# Antibody replacements at a lysine-bearing loop of GTF2I repeat domain-containing protein 1

A lysine on a loop of the target, held between acidic side chains of the antibody light chain, marked the starting interface. The target was general transcription factor II-I repeat domain-containing protein 1, and the binder was an antibody Fv. Nothing was measured experimentally; all structures and binding effects were computational predictions.

Target sequence: GSSGSSGLREQVQDLFNKKYGEALGIKYPVQVPYKRIKSNPGSVIIEGLPPGIPFRKPCTFGSQNLERILAVADKIKFTVTRPFQGLIPKPDESGPSSG

Starting Fv sequence: VH: EVQLVESGGGLVQPGGSLRLSCAASGYTIRKHMMNWVRQAPGKGLEWVGRIHPSNKLIQYSGKFKGRFTISADTSKNTAYLQMNSLRAEDTAVYYCARELTATKDDDEVWGQGTLVTVSS VL: DIQMTQSPSSLSASVGDRVTITCRSSQSLRLSYGYVLLEWYQQKPGKAPKLLIYKADTLQSGVPSRFSGSGSGTDFTLTISSLQPEDFATYYCFQDLRTPPTFGQGTKVEIK

The two are predicted to dock like this:
């Protein structure tokens, strides 16, 4: 089928990863750790989402909400108040020296 | 205006130690990756290591065999390069540099460098 | 470690010339989503390096449009479309795909 609707989820996922990487001060997008954020309320603050839309994995939203999120992309801001410890992986990074 | 200023370079004998400082102004170092890069006289650029203070990420070139230690004091907005067991080949200008981020809003910034000379 | 090999090591050119510098990595620098962690730097004598291009082809803020970058995988090119007097400098490529990140050996662009 069209890549448009699966493309919406991918676009929102990419947007969140870029905003998270920026909030961490990293020069590349970083995969958002949804489970860790959920388990540690307040560790990452997300502002600028449309009214009534909670922060969740993009795969949990219908296309209408995904479109609303993309429409306000420039207003979305992640703030990391307590970063998770450990390596910050690059996308597709492979290598035994990651530490 | 974002600015980085290295200091602490000078003449030191082989086997000696120096601590270099990278004082930042115009932004807060806590949320940014900071690199140390050196350049021997007449030679190319060589990556030494980097630190991200809030992520507690510190990485080093293996070339220095643990002789160098990178740290940061966010209350002083300053990063440090502690150099021990110095050798003649460590003679170089040492730069600190703040990496750009995933968006274009934070440009890469370099200090002016500080010269370390290791000589008897 | 990933080796970065620049070509040529030096070149002489006149103001107005088109200048091409290549950089070859010993391993692919390609990441997911087409992300490439390849940067180009300019350095003048006695000065700190200046970032020109990141992600292989994206100009840093304030860099003149006569500079461009291209390439993917292992082969990358920095082009100066019309060389200016202030462009006589040494140029470095830099990879950050794997730790340790590494610079090329540099290319010196001199006045003919």

Numbering ran sequentially along each chain. H: and L: denote the antibody heavy and light chains, and unprefixed residues belong to the target. Each mutant was compared with the parent sequence, the best design at that point, and its replacements were kept only where stated.

## 1. H:K31P and L:E39D

H:Lys31 grazed Ala23, Leu24 and Val80, while L:Glu39 formed a salt bridge with Lys27. Upon replacement of both, the complex was predicted to form less readily. No reliable binding geometry emerged. The shorter aspartate may have fallen short of Lys27, or proline may have distorted CDR-H1.

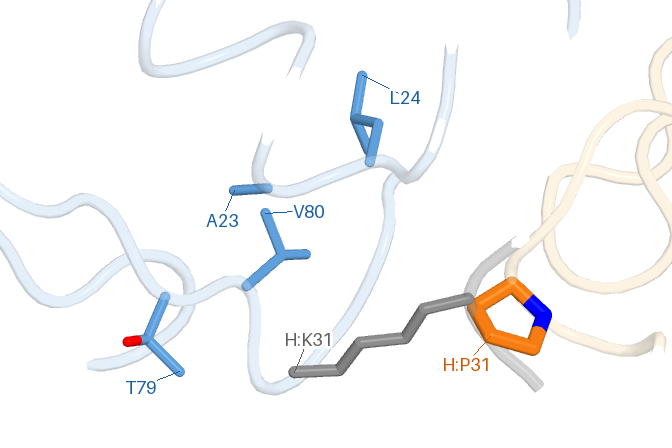
H:K31P near Ala23, Leu24, Thr79 and Val80, with the old side chain gray, the new one orange and target residues blue. Dashes in these pictures mark polar contacts in a single prediction; the text follows the consensus of the predictions, so the two can differ.

## 2. H:S54D, H:N55K, H:T101G and L:L31I

H:Ser54 skimmed Pro83, H:Asn55 lay against Ile88, H:Thr101 against Gly25, and L:Leu31 against Pro91 and Asp92. According to the structural model, these replacements decreased binding. The mutant could not be placed with confidence. New charges beside a largely nonpolar patch were one possible cause.

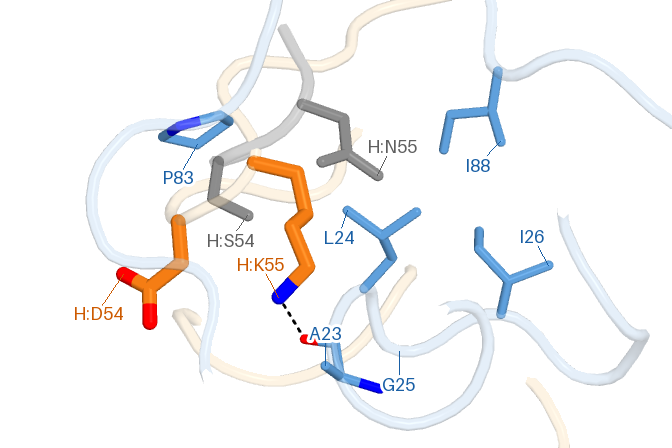
H:N55K and H:S54D near Leu24, Ile26, Pro83 and Ile88.

## 3. H:T103K and L:L31Y

H:Thr103 was hydrogen-bonded to Glu22, and L:Leu31 rested on Pro91 and Asp92. Introduced together, the replacements were a large improvement for predicted binding, and both entered the parent sequence.

L:Tyr31 lay against Tyr28 and hydrogen-bonded to the Pro29 backbone, while L:Tyr33 gained a hydrogen bond to Asn17. H:Lys103 contacted Glu22 without the former bond. Tyrosine's combination of ring and hydroxyl plausibly suited this loop, and lysine the nearby negative charge, but their contributions were not separated.

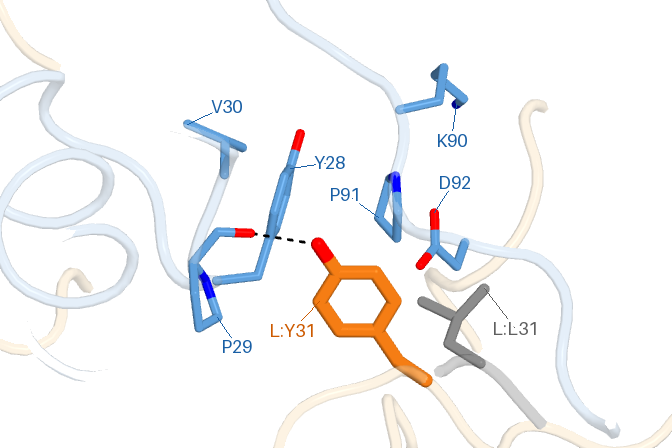
L:L31Y near Tyr28, Pro29, Lys90, Pro91 and Asp92.

## 4. H:R50Y and H:K103Y

H:Arg50 sat near the like-charged Lys90, and H:Lys103 touched Glu22. Binding of this double mutant was predicted to be far weaker than that of the parent sequence. No dependable pose was obtained. Any relief of charge repulsion was perhaps outweighed by ring bulk or by the loss of positive charge beside Glu22.

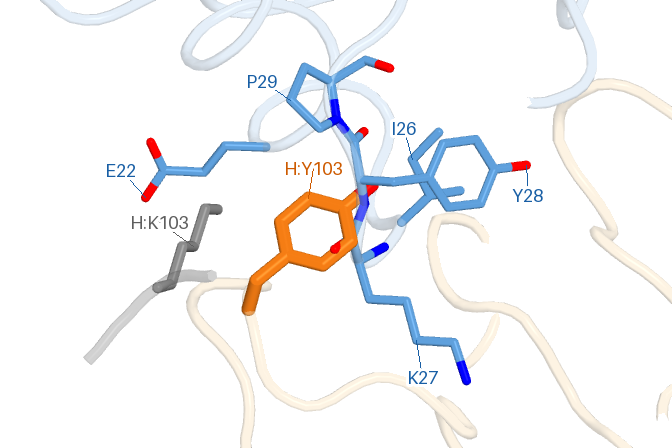
H:K103Y, overlaid on the parent pose, near Glu22, Ile26, Lys27 and Tyr28.

## 5. H:N55L and H:K56G

H:Asn55 hydrogen-bonded to the Leu24 backbone and touched Ile88, while H:Lys56 lay against Gln85. For predicted binding, the result was a gain over the parent sequence, and both replacements were retained.

H:Leu55 made light contacts with Leu24, Ile26 and the Pro83–Leu87 stretch, and H:Gly56 only brushed Gln85. Nearby, H:Ser54 gained a backbone hydrogen bond to Gln85 and H:Leu57 met Pro89; H:Glu99 also formed a salt bridge with Lys27. A nonpolar side chain followed by a flexible glycine may have let CDR-H2 settle into this hydrophobic patch.

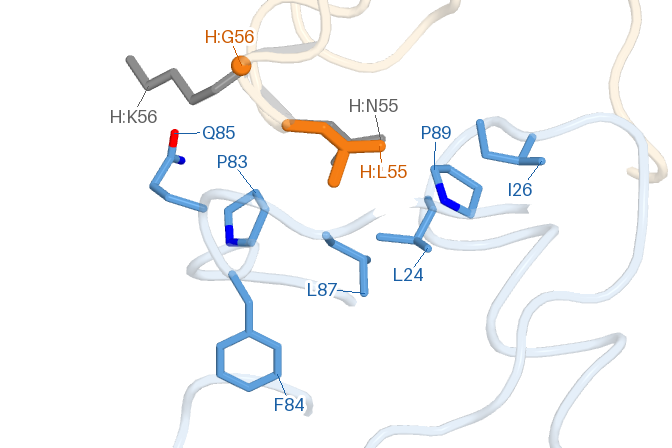
H:N55L and H:K56G near Leu24, Ile26, Phe84, Gln85 and Leu87.

## 6. H:M33D, H:H52I, H:T101N and L:Y33W

H:Met33 grazed Gly25 and Ile26, and H:Thr101 touched Gly25. H:His52 hydrogen-bonded to the Leu24 backbone, and L:Tyr33 to Asn17. Upon these replacements, the complex was predicted to form much less readily. Its geometry was uncertain. Isoleucine could not supply the histidine's hydrogen bond, although any of the changes might have contributed.

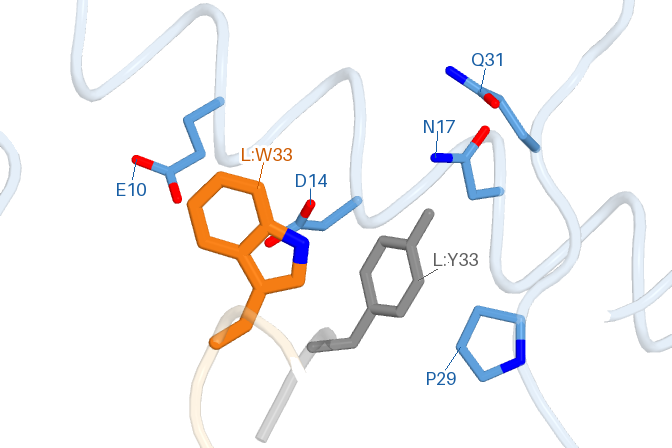
L:Y33W, overlaid on the parent pose, near Asp14, Asn17 and Pro29.

## 7. H:A102N and L:L37D

H:Ala102 lightly touched Glu22 and Ile26, and L:Leu37 lay against Tyr28 and Lys90. According to the model, the pair greatly decreased binding.

H:Asn102 contacted Glu22, and L:Asp37 formed salt bridges with Lys27 and Lys90. However, the pose shifted, separating L:Tyr31 from Tyr28 and H:Leu100 from Lys27. The added ion pairs apparently did not compensate for lost nonpolar packing.

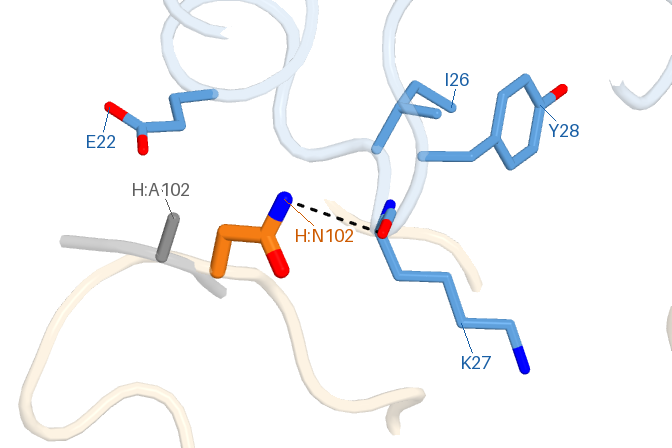
H:A102N near Glu22, Ile26, Lys27 and Tyr28.

## 8. H:L55W, L:Y31F, L:D96S and L:R98L

H:Leu55 skimmed the hydrophobic patch, and L:Tyr31 bonded to the Pro29 backbone. L:Asp96 paired with Lys27 and bonded through its backbone to Lys90, while L:Arg98 touched Asp92. Together, the replacements were a major setback for predicted binding.

In a shifted pose, H:Trp55 met Ile26 and L:Leu98 met Pro96. L:Phe31 kept contact with Tyr28 but had no hydroxyl for Pro29, and L:Ser96 offered Lys27 only a neutral hydrogen bond. These weakened polar anchors, or the tryptophan's bulk, could have explained the loss.

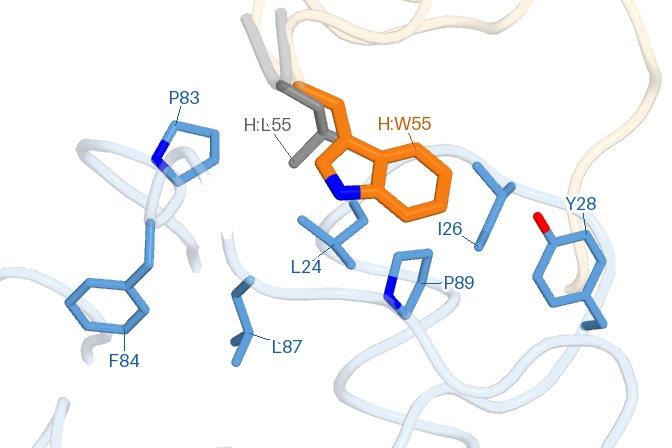
H:L55W near Leu24, Ile26, Phe84 and Leu87.

## 9. H:R50Q and H:A102N

H:Arg50 lay close to Lys90, and H:Ala102 grazed Glu22 and Ile26. This mutant's computed binding was weaker than that of the parent sequence.

H:Gln50 made no persistent target contact, H:Asn102 again touched Glu22, and H:Leu57 left Pro89. Asparagine may have been too polar for its position, or the arginine may have had a role not evident from its contacts.

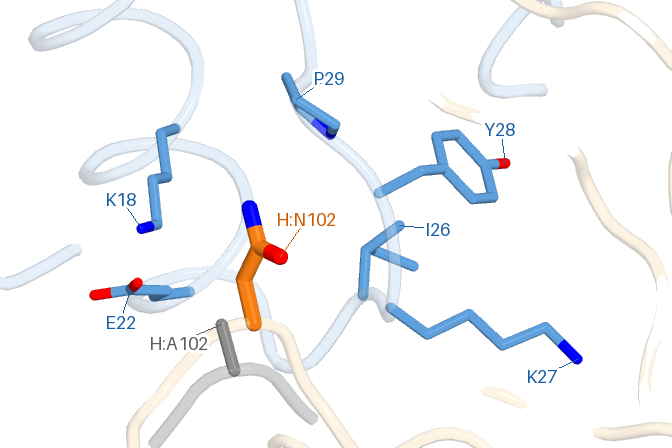
H:A102N near Lys18, Glu22, Ile26 and Tyr28.

## 10. H:T101Y, L:Y31I, L:Y33S and L:Y35M

H:Thr101 touched Gly25. The CDR-L1 tyrosines together covered Asp14, Asn17, Tyr28, Pro29 and Lys90. The predicted result was a large loss of binding relative to the parent sequence.

The pose moved, although H:Tyr101 stayed at Gly25. L:Ile31 and L:Met35 touched Pro29 but not Tyr28, and L:Ser33 retained only Asp14. Losing aromatic packing, along with the hydrogen bonds to Pro29 and Asn17, probably loosened the light chain's hold.

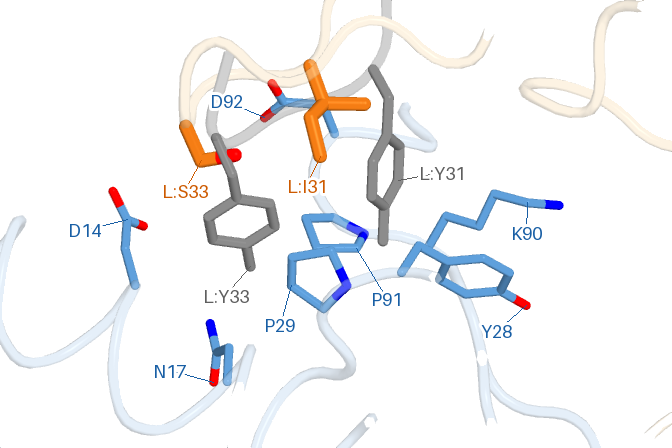
L:Y31I and L:Y33S near Asp14, Asn17, Tyr28 and Pro29.

## 11. H:H32R and H:L57I

H:His32 made marginal contact with Gly25, and H:Leu57 rested on Pro89. Upon replacement, the complex was predicted to form about as readily as before.

Both new residues kept those contacts, consistent with a peripheral change and a conservative one. Added packing at Leu24 and Ile26 may have offset lost heavy-chain contacts with Lys27.

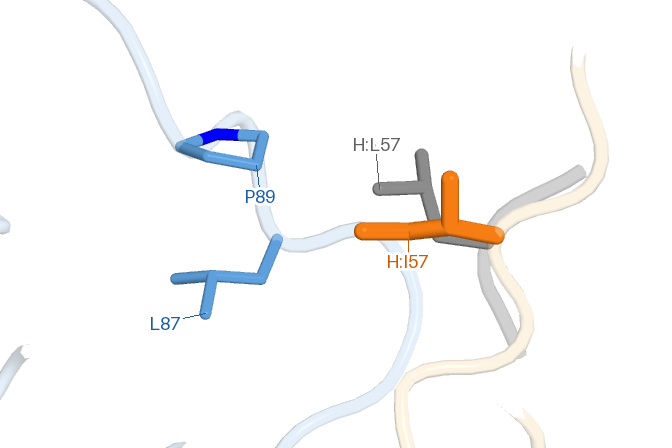
H:L57I near Leu87 and Pro89.

## 12. H:E99I and L:E39S

Both glutamates formed salt bridges with Lys27. According to the model, replacing them sharply decreased binding. No trustworthy pose remained. The likely reason was that Lys27 needed countercharge within the interface, which neither isoleucine nor serine could provide.

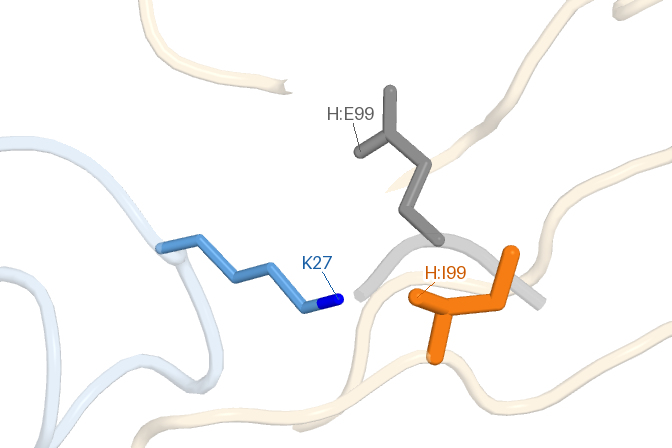
H:E99I beside Lys27.

## 13. H:L57R and L:Y33I

H:Leu57 touched Pro89, while L:Tyr33 contacted Asp14 and Pro29 and hydrogen-bonded to Asn17. Introduced together, the replacements were roughly neutral for predicted binding.

H:Arg57 lay against Ile88 and formed a salt bridge with Glu93, whereas L:Ile33 had no stable target contact. A gain and a loss may have cancelled, or both positions may simply have been tolerant.

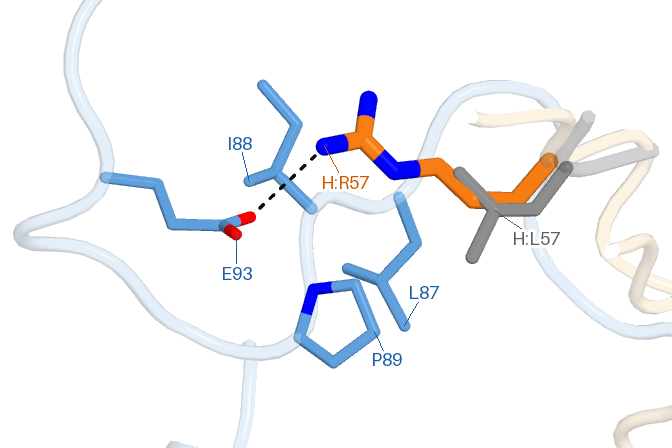
H:L57R near Ile88, Pro89 and Glu93.

## 14. H:L55V and L:L97M

H:Leu55 loosely spanned the hydrophobic patch, and the L:Leu97 backbone hydrogen-bonded to Lys90. The mutant was expected to bind more weakly than the parent sequence.

H:Val55 touched Ile88 and formed a main-chain hydrogen bond with Gly86, but L:Met97 merely brushed Lys90. H:Leu57 moved from Pro89 to Ile88, and L:Tyr31 lost Tyr28. The shorter valine may have reseated CDR-H2 unfavorably, though the lost Lys90 bond was another candidate.

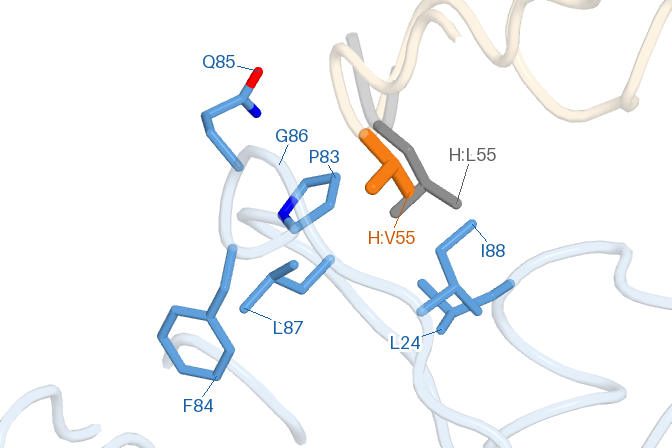
H:L55V near Leu24, Gly86, Leu87 and Ile88.

## 15. H:S54G, H:A102I, H:K103R and L:Y33R

The H:Ser54 backbone bonded to Gln85, H:Ala102 grazed Glu22 and Ile26, and H:Lys103 touched Glu22. L:Tyr33 contacted Asp14, Asn17 and Pro29. In predicted binding, the result was a gain over the parent sequence, and all these replacements were carried forward.

H:Ile102 nestled among Lys18, Gly21, Glu22, Lys27, Tyr28 and Pro29, with a main-chain hydrogen bond to Ile26. L:Arg33 formed a salt bridge with Asp14, while H:Gly54 and H:Arg103 preserved their predecessors' contacts. Filling the space between helix and loop and adding an ion pair were both plausible causes, neither tested alone.

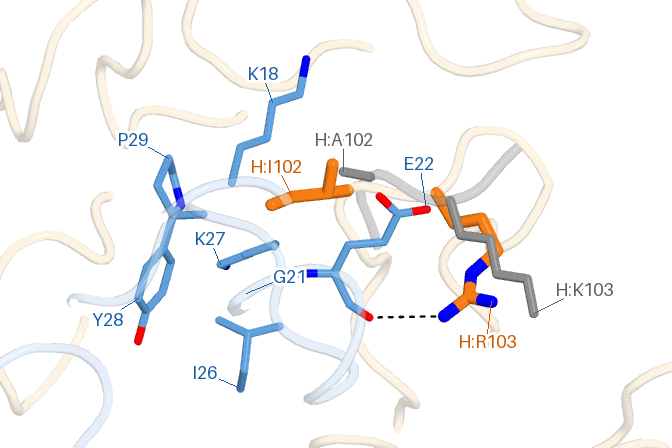
H:A102I and H:K103R near Lys18, Gly21, Glu22, Ile26 and Tyr28.

## 16. H:L55V and L:Y31K

H:Leu55 now touched Leu87 and shared a main-chain hydrogen bond with Gly86. L:Tyr31 contacted Tyr28, Pro29 and Lys90 and bonded to the Pro29 backbone. Upon replacement of both, the complex was predicted to form less readily.

H:Val55 kept the Gly86 bond but met Ile88, and H:Leu57 again left Pro89. L:Lys31 held no lasting target contact, possibly because it lacked a ring and was repelled by Lys90.

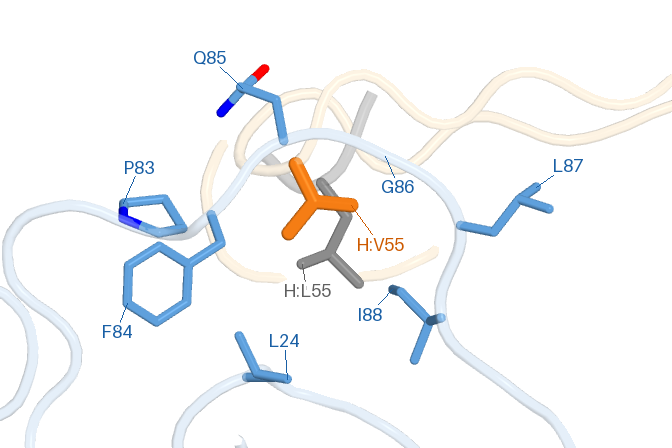
H:L55V near Phe84, Gly86, Leu87 and Ile88.

## The best design and the target's preferences

Mutant 15 was the best overall, with a confidently modelled interface and much stronger predicted binding than the starting Fv. It carried H:S54G, H:N55L, H:K56G, H:A102I, H:T103R, L:L31Y and L:Y33R.

Final Fv sequence: VH: EVQLVESGGGLVQPGGSLRLSCAASGYTIRKHMMNWVRQAPGKGLEWVGRIHPGLGLIQYSGKFKGRFTISADTSKNTAYLQMNSLRAEDTAVYYCARELTIRKDDDEVWGQGTLVTVSS VL: DIQMTQSPSSLSASVGDRVTITCRSSQSLRYSRGYVLLEWYQQKPGKAPKLLIYKADTLQSGVPSRFSGSGSGTDFTLTISSLQPEDFATYYCFQDLRTPPTFGQGTKVEIK

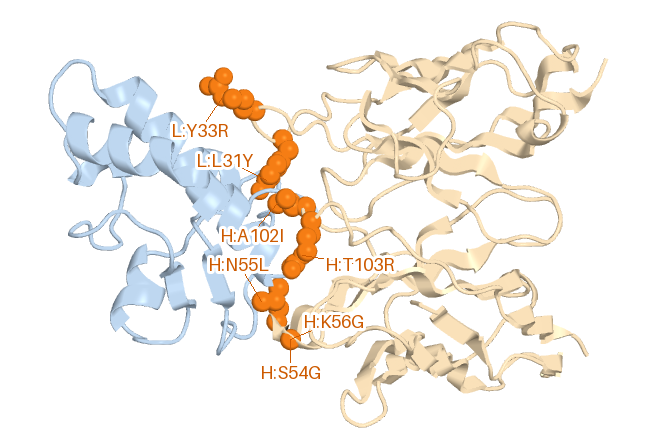
The final complex, with the target pale blue, the binder pale orange and side chains differing from the start as orange spheres.

Because replacements were always made in groups, preferences at single positions remained inferences. The predictions favored acidic partners for Lys27 and Lys90: L:Glu39 and L:Asp96, supported by H:Glu99. Around Tyr28 and Pro29, they favored aromatic and nonpolar packing from L:Tyr31, L:Tyr35 and L:Leu37, with the L:Tyr31 hydroxyl bonded to the target backbone.

Isoleucine at H:102 suited the space between helix and loop, while positive side chains at H:103 and L:33 complemented Glu22 and Asp14. In CDR-H2, the predictions favored H:His52 bonded to the Leu24 backbone and leucine at H:55, flanked by glycines, against Leu87. H:32 and H:57 appeared more tolerant.

The predictions argued against shortening or neutralizing the acids around Lys27, replacing L:Tyr31, and placing asparagine at H:102 or valine, lysine or tryptophan at H:55. Removing H:Arg50 brought no predicted benefit in either mutant, despite its proximity to Lys90, and neither did new salt bridges from L:37 that came at the expense of packing against Tyr28.